Engineer: The target is ADP-ribose pyrophosphatase. Which part of it does the binder cover?

Analyst: Mostly a face built from strands, with a few helix and loop residues at its margin. Its middle is greasy, rich in phenylalanine, valine, isoleucine and leucine, while lysine, aspartate and glutamate bring charge nearby.

Engineer: Here are the sequences, each numbered along its own chain.
Target: MDNPANGQFPRGVEFVCGAVIEEDDGKVLFVKSPKWSDKWVTPGGHVEPGEKILDAIVREVSEETGLKVKPVDIVSFGELINSKDFHRPAHMVYLDVYCKAPDITTLKLDGRELTAHLWVRPDEALMLNLGEGYDKTLNDFIAYKNRKG
Starting binder, 79 residues: QRRRSREFQFDDDDDGSVRFFALLPDGSSSSGSGRSYDLFVAFTNEDDELEVRVYQVPADLDRAALLARARELAAEARR

This is the structural model for those sequences.
């Protein structure tokens, strides 16, 4: 849905959502994405016109990973403009939502878009080759968990 | 950097159970009105489920007014 008035960002400001998905032992899900220069990112995608944000998160997680998740709280937000890691120029506004996955045995990646997955402790995830901005997502999630216990 | 200055976040001193951010939509110079923010208010409802509500608010509200508006909306939703 391109808008010529947006210049080098023909899709304008793109609203995207991401899921920090936690399993019962406190590890979080990262996936490897060719769209993000084969770096590690959280599952997620665009919020579509007319779609509620939390419905978009549940839908994108299901499509990309097969997981059913319960959204718990917002843990991070920001902008990412013309990231060097993303496969095209984009101006993204993102919202990251902490989600619980009660059954991780259903995990099945969409192999066309995602090539690997890793369940990792949040502090160890900071050591991954993360897509731009996902260190902020992780640090914000860690701060959130420290506040909530 | 300067493009990111249009974001807001607050922690509610009452326990951090309400979060909000406001973003001036791209093309917010839309017809007829002054500029507006999309104000996102997130809270946990009576069924212990996360809700996110989106409101249009005047772009000239400062951070304190946005905080006050978000607190009012969360309180109303929890009644």
């Amino acid at each position: 849905m391109d808008n010529p008035a947006n210049g080098q960002f023909p899709r304008g400001v793109e609203f995207v959502c991401g899921a920090v998905i936690e399993e019962d032992d406190g590890k979080v899900l990262f996936v490897k994405s060719p769209k993000w220069s084969d770096k590690w990112v959280t599952p997620g995608g665009h919020v579509e016109p007319g779609e509620k944000i939390l419905d978009a998160i549940v839908r994108e997680v299901s499509e990309e990973t097969g997981l059913k998740v319960k959204p718990v709280d917002i843990v991070s937000f920001g902008e990412l403009i013309n990231s060097k890691d993303f496969h095209r120029p984009a101006h993204m506004v993102y919202l990251d939502v902490y989600c619980k996955a009660p059954d991780i045995t259903t995990l099945k990646l969409d192999g066309r878009e995602l090539t690997a997955h890793l369940w990792v402790r949040p502090d160890e995830a900071l050591m991954l080759n993360l897509g731009e901005g996902y260190d902020k997502t992780l640090n914000d999630f860690i701060a959130y968990k420290n506040r909530k216990g | 950097q300067r493009r990111r200055s249009r974001e807001f976040q607050f922690d509610d001193d009452d326990d951090g159970s309400v979060r909000f951010f406001a973003l001036l939509p791209d093309g917010s110079s839309s017809s007829g009105s002054g500029r507006s923010y999309d104000l996102f208010v997130a809270f946990t409802n009576e069924d212990d489920e996360l809700e996110v509500r989106v409101y249009q608010v005047p772009a000239d509200l400062d951070r304190a007014a946005l905080l006050a508006r978000a607190r009012e909306l969360a309180a109303e939703a929890r009644r």
How far can we trust what follows?

Analyst: Only as computation. Nobody measured binding; structures and effects alike come from a structure prediction model. For the starting binder, the model finds no placement on the target it can rely on.

Engineer: The first round makes four substitutions: F21→L in strand 2, F40→Y in strand 3, and E51→N and V52→A in strand 4. Could they give the binder a tighter hold on the target?

Analyst: No, a looser hold is predicted, so the working design stays as it was. Neither version has a dependable pose, so there are no contacts to explain the drop.

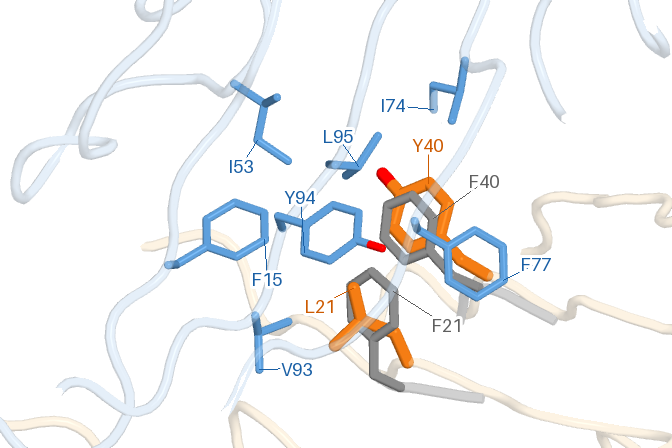
Close-up of F21→L and F40→Y, old side chains gray and new ones orange, with the target's F15, I53, I74, F77, V93, Y94 and L95 in blue; the old binder is laid onto the new pose. In every panel, a dashed line is a polar contact in that particular model; the discussion ignores those that don't recur across predictions.

Engineer: Next, E7→Q in strand 1, F21→Y in strand 2 and D26→S in a loop, again on the starting binder. Up, down or flat?

Analyst: Down, by prediction, and the substitutions are dropped. The pose is still unreliable before and after, so the result says little about any of these side chains at the interface.

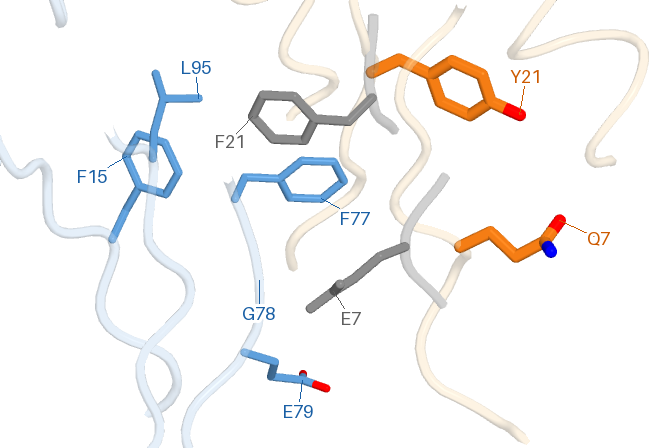
Close-up of E7→Q and F21→Y, with the target's F15, F77, G78, E79 and L95.

Engineer: How would you categorise E7→N, D26→T and L50→H, the last in strand 4?

Analyst: Affinity-reducing, as predicted. The starting binder remains the working design. Once more there is no trustworthy pose on either side, and the cause stays open.

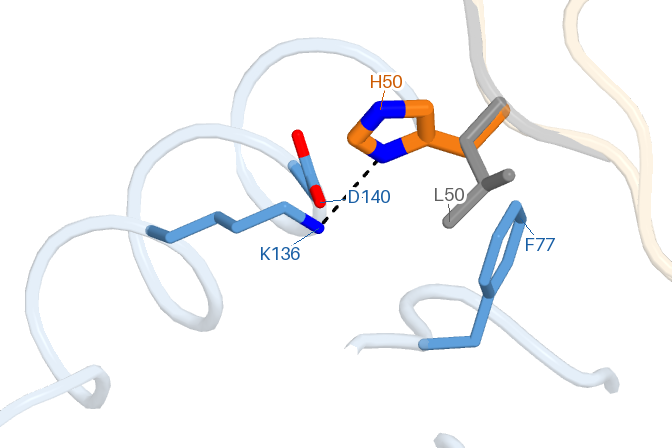
Close-up of L50→H, with the target's F77, K136 and D140; the old binder is laid onto the new pose.

Engineer: Now S5→P and S29→A in loops, with D38→Y and T44→H in strand 3. If these were the only differences from the working design, would binding remain the same?

Analyst: No, it is predicted to increase, and all four are carried forward. A confident pose appears. In it, Y38 lies against the target's F15 and V93, and H44's side chain hydrogen-bonds to the backbone of the target's V72. P5 and A29 have no lasting contact. An aromatic ring probably suits that greasy pair better than a charged aspartate, though four changes share the gain.

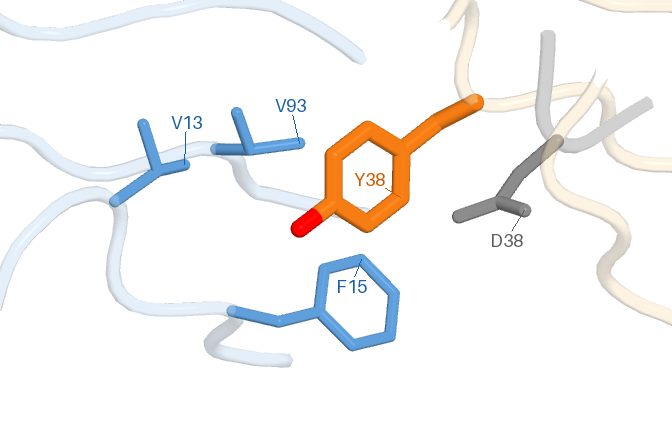
Close-up of D38→Y, with the target's V13, F15 and V93.

Engineer: On that new working design, could R6→Y, R19→A, S28→Q and A42→L give a tighter hold?

Analyst: No, a much looser one is predicted, and the substitutions are rejected. Beforehand, R6 forms a salt bridge with the target's E79. R19 forms one with D73 and hydrogen-bonds to I74's backbone, though it sits near the like-charged R147. S28 grazes N6 and F9, and A42 rests on I74. Afterwards the confident pose is gone. Losing two positive charges that face acids may contribute, but the round can't separate them from the rest.

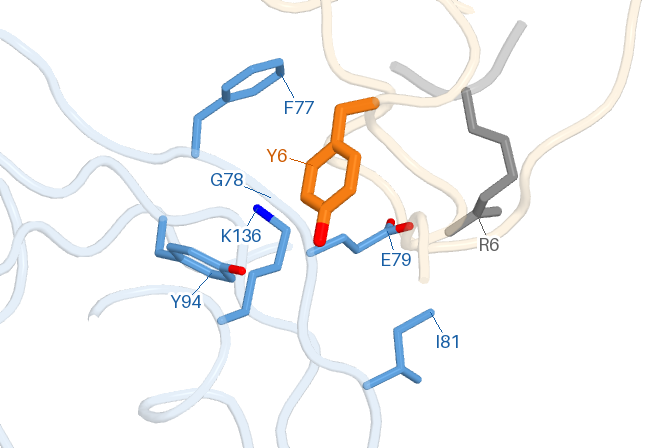
Close-up of R6→Y, with the target's F77, G78, E79, I81, Y94 and K136; the variant is laid onto the earlier design's pose.

Engineer: E7→L and F8→H in strand 1, F40→Y in strand 3, L50→D in strand 4: up, down or flat?

Analyst: Sharply down, in the prediction, so the working design is unchanged. It has E7 against the target's F77, F8 just brushing F77, F40 among F15, I53 and L95, and L50 against L54, P71, V72 and D73. The variant has no reliable pose. D50 would place a negative charge among greasy residues and near the acidic D73, a likely problem, but not provably the only one.

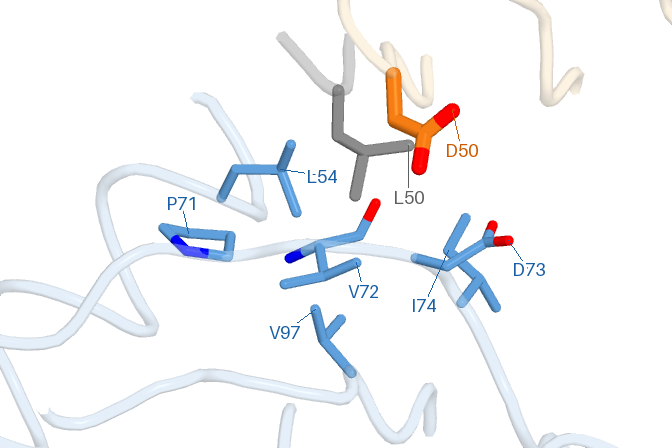
Close-up of L50→D, with the target's L54, P71, V72, D73, I74 and V97.

Engineer: Categorise this set: R3→S and P25→I in loops, plus Y38→D and H44→T, which restore the starting residues in strand 3.

Analyst: Affinity-reducing, by prediction, and not kept. I25 holds the same contacts as P25, with the target's V13 and V93, and position 3 touches nothing lasting either way. D38 loses F15 and V93, while T44 loses the hydrogen bond to V72's backbone. Those two losses are the likelier reason.

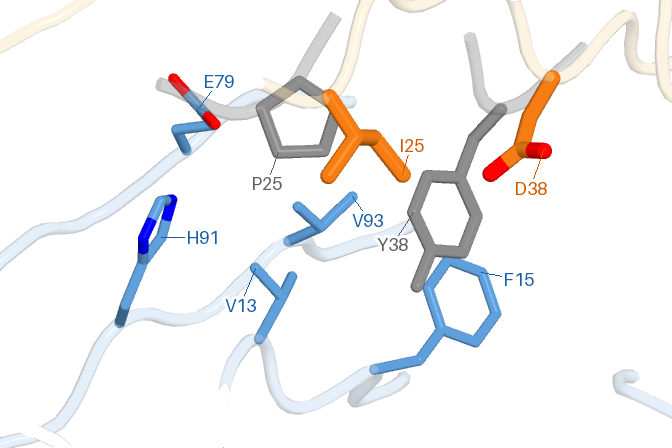
Close-up of P25→I and Y38→D, with the target's V13, F15, E79, H91 and V93.

Engineer: Suppose R19→N and A22→Y in strand 2, D26→L in a loop and Y38→H in strand 3 were the only differences. Would binding remain the same?

Analyst: No, it is expected to decrease, and the working design stands. The pose shifts, and none of the four new residues keeps a lasting contact. Gone are R19's salt bridge to the target's D73 and its bond to I74's backbone, A22's light touch on F77, D26's backbone hydrogen bond to E79, and Y38's contacts with F15 and V93. The unchanged F21 also leaves F77. With the whole pose moving, no single substitution can be blamed.

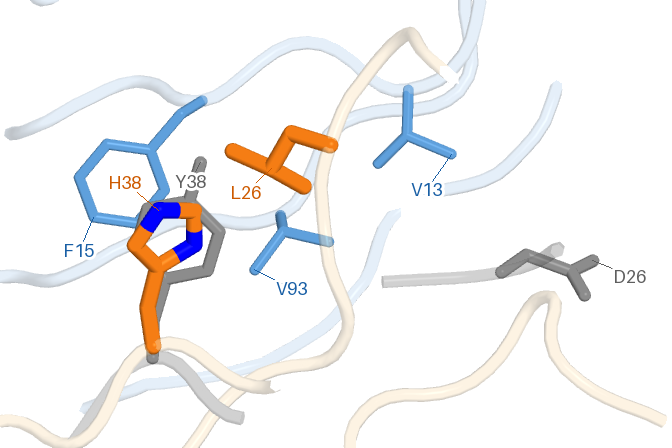
Close-up of D26→L and Y38→H, with the target's V13, F15 and V93; the old binder is laid onto the new pose.

Engineer: Could F21→Y in strand 2 and V54→L in strand 4 tighten the hold?

Analyst: Yes, a tighter hold is predicted, and both are carried forward. Y21 keeps F21's contacts with the target's I74 and F77. L54 still meets I53, as V54 did, and now F15 too. Leucine's larger side chain plausibly helps there. Elsewhere, R19 loses its bond to I74's backbone but also its closeness to R147.

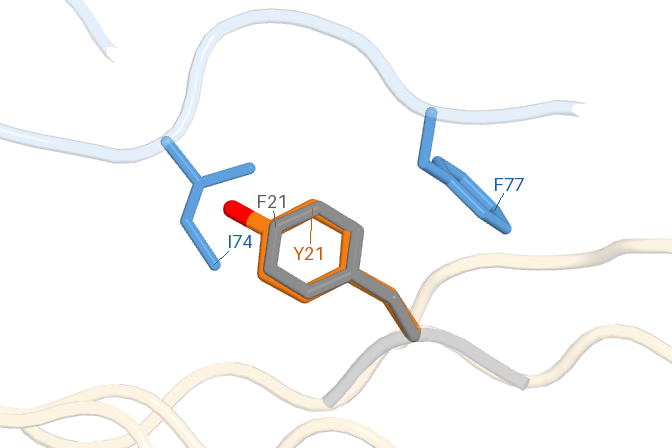
Close-up of F21→Y, with the target's I74 and F77.

Engineer: Then R2→Q and L24→H in loops, Y21→Q in strand 2 and E51→M in strand 4. Up, down or flat?

Analyst: Far down, as modelled, so none is kept. Y21 lies against the target's I74 and F77, E51 only skims L54, and R2 and L24 have no lasting contact. The variant loses its confident pose. Replacing an aromatic ring with polar glutamine on a greasy patch is a plausible cause, though not an isolated one.

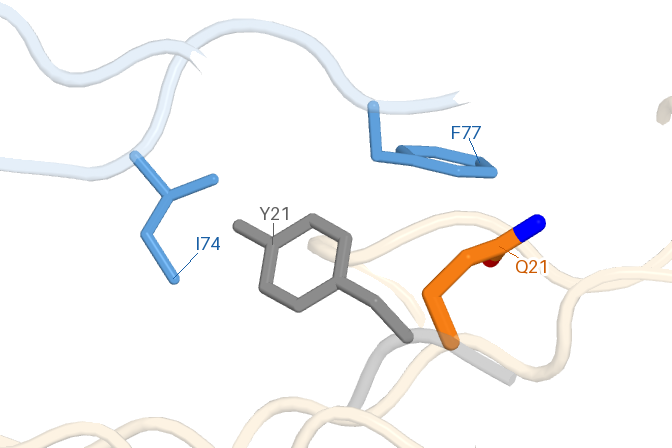
Close-up of Y21→Q, with the target's I74 and F77.

Engineer: How do you categorise R2→D and D62→S in loops, F43→W in strand 3 and E49→D in strand 4?

Analyst: Affinity-enhancing, by prediction, and all four join the working design. D49 forms a salt bridge with the target's K70, which E49 did not. Positions 2, 43 and 62 have no lasting contact before or after. Elsewhere Q9 gains F77, while R53 comes near the like-charged K52. The new charge pair may help, but both residues at 49 are acidic, so charge alone doesn't explain why only aspartate makes it.

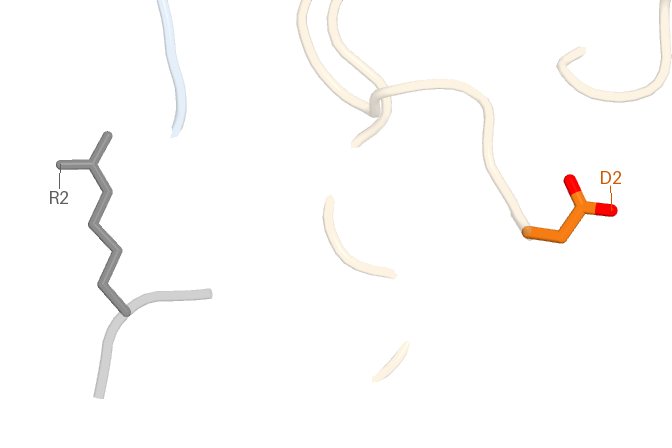
Close-up of R2→D, with no target residue close enough to be drawn; the old binder is laid onto the new pose.

Engineer: If R3→S, E7→Q and D26→T were the only differences, would binding remain the same?

Analyst: No, it is predicted to increase, and the three are carried forward. Q7 stays against the target's F77 and adds a side-chain hydrogen bond to its backbone. T26 keeps its backbone hydrogen bond to E79 and its contact with I81, and gains another hydrogen bond to E79. Position 3 has no lasting contact either way. Removing a negative charge beside E79 probably helps, though the round doesn't isolate it.

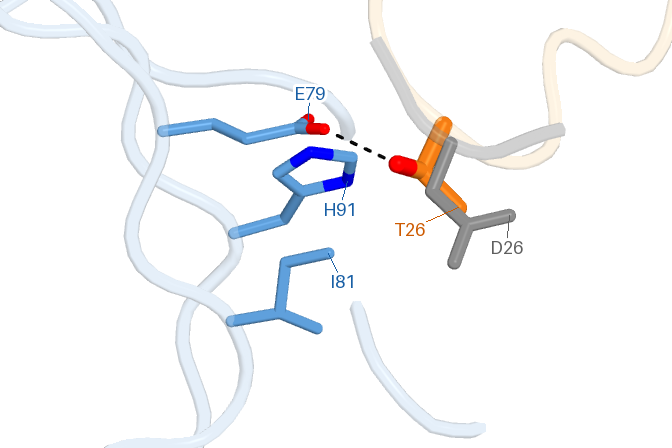
Close-up of D26→T, with the target's E79, I81 and H91.

Engineer: Could R6→L in a loop and F10→D in strand 1 give a tighter hold?

Analyst: No, the predicted hold is looser, and the working design is retained. R6 gives up its salt bridge with the target's E79, and L6 merely brushes F77. Position 10 has no lasting contact in either version. P5 gains F77, but Q7 loses both its contact with F77 and its bond to that residue's backbone. Leucine has no charge to offer E79, which fits the drop.

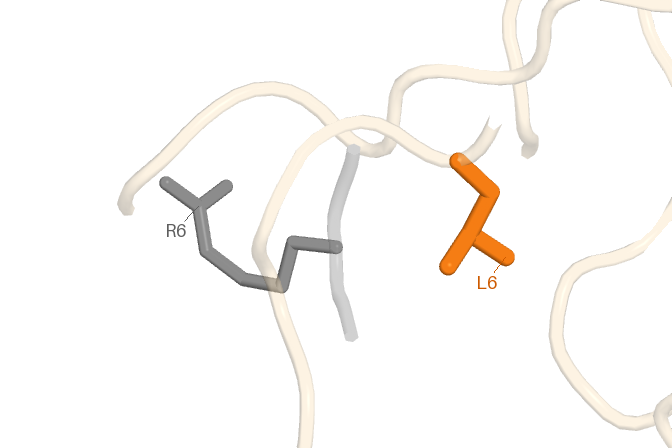
Close-up of R6→L, with no target residue close enough to be drawn; the old binder is laid onto the new pose.

Engineer: F40→H in strand 3 and L50→E in strand 4: up, down or flat?

Analyst: Steeply down, in the prediction, and neither is kept. F40 sits among the target's F15, I53, F77 and L95; L50 meets L54, P71, V72 and D73. The variant has no dependable pose. Both changes put more polar side chains against greasy residues, and E50 also brings a negative charge towards D73. Their shares can't be separated.

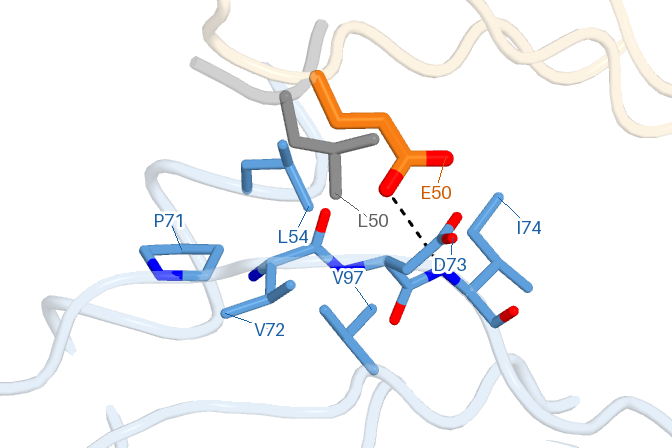
Close-up of L50→E, with the target's L54, P71, V72, D73, I74 and V97.

Engineer: Categorise F8→Y in strand 1, L23→F in strand 2, and Y38→N and F40→I in strand 3.

Analyst: Strongly affinity-reducing, as predicted, so the working design doesn't move. Y8 loses a faint touch on the target's F77. F23 keeps F77 and V93, swapping G78 for F15. N38 loses V93, and I40 keeps F15 and I53 but loses F77 and L95. H44 gains D73, yet Q7's bond to F77's backbone, P25's contact with V93 and T26's backbone bond to E79 all vanish. Losing aromatic rings at 38 and 40 may matter most, but that is a guess.

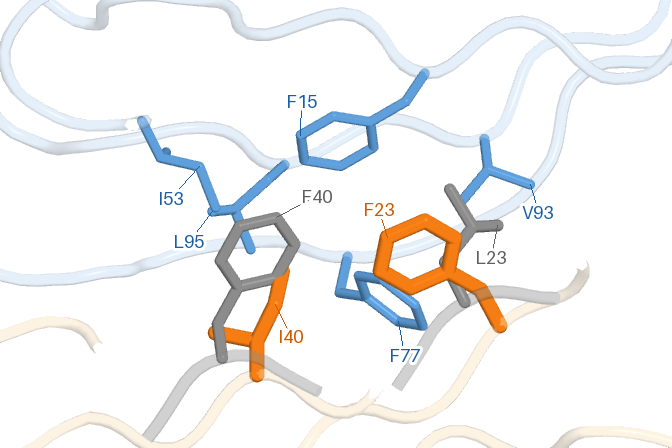
Close-up of L23→F and F40→I, with the target's F15, I53, F77, V93 and L95; the old binder is laid onto the new pose.

Engineer: With F40→Y in strand 3, and L50→I and E51→G in strand 4, as the only differences, would binding remain the same?

Analyst: No, it is predicted to decrease, and the substitutions are dropped. I50 keeps all of L50's contacts, and G51 still only skims the target's L54. Y40 holds I53, F77 and L95 but loses F15, which Y38 picks up. P25 loses V93, and D49 loses its salt bridge with K70. Tyrosine's added polarity may suit this greasy spot less well, but the contacts don't settle it.

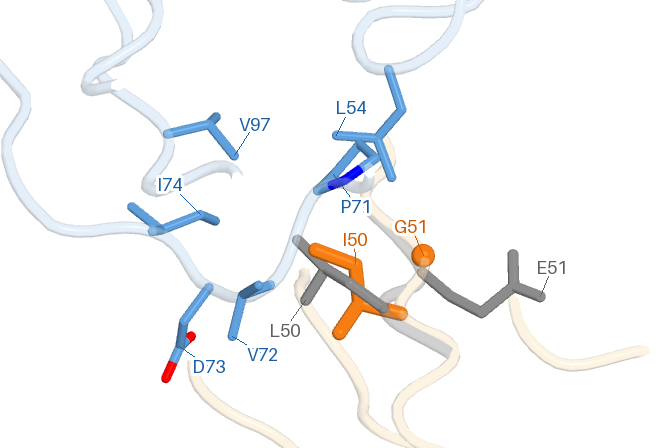
Close-up of L50→I and E51→G, with the target's L54, P71, V72, D73, I74 and V97.

Engineer: Which design is best overall, then?

Analyst: The working design as it stood after R3→S, E7→Q and D26→T. It is predicted to bind far better than the starting binder, with a confident interface.
Final binder: QDSRPRQFQFDDDDDGSVRFYALLPTGSASSGSGRSYYLFVAWHNEDDDLEVRLYQVPADLSRAALLARARELAAEARR

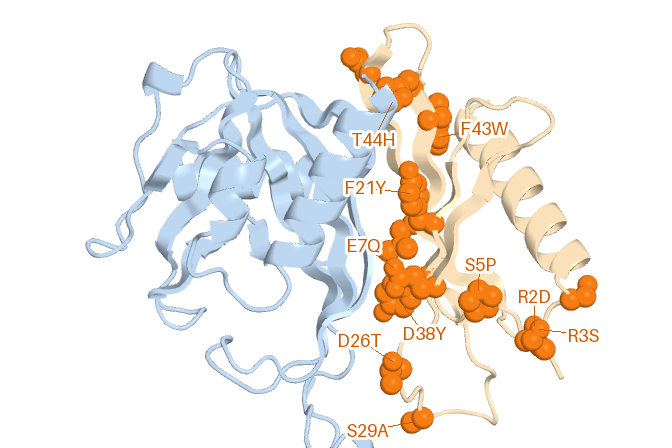
The whole final complex, target pale blue and binder pale orange, with side chains that differ from the start shown as orange spheres.

Engineer: What does this target want from a binder?

Analyst: The predictions favor a greasy core with well-placed polar contacts around it. At 40, phenylalanine outlasts tyrosine, histidine and isoleucine. At 50, leucine outlasts histidine, aspartate, glutamate and isoleucine; acids look especially risky near the target's D73, while isoleucine keeps the contacts, so its part in the loss is unclear. Position 21 appears to want an aromatic ring, and 38 a tyrosine rather than aspartate, histidine or asparagine. Leucine at 54 goes with a gain.

Around that core, R6 suits the target's E79, and both uncharged replacements come with losses. D49 can pair with K70, Q7 and H44 can bond to the backbones of F77 and V72, and threonine at 26 suits E79 better than another acid seems to. Avoid stray negative charge near D73 and E79, and polar swaps in the core. Nearly all these substitutions were made in company, so treat each lesson as a lead, not a proof.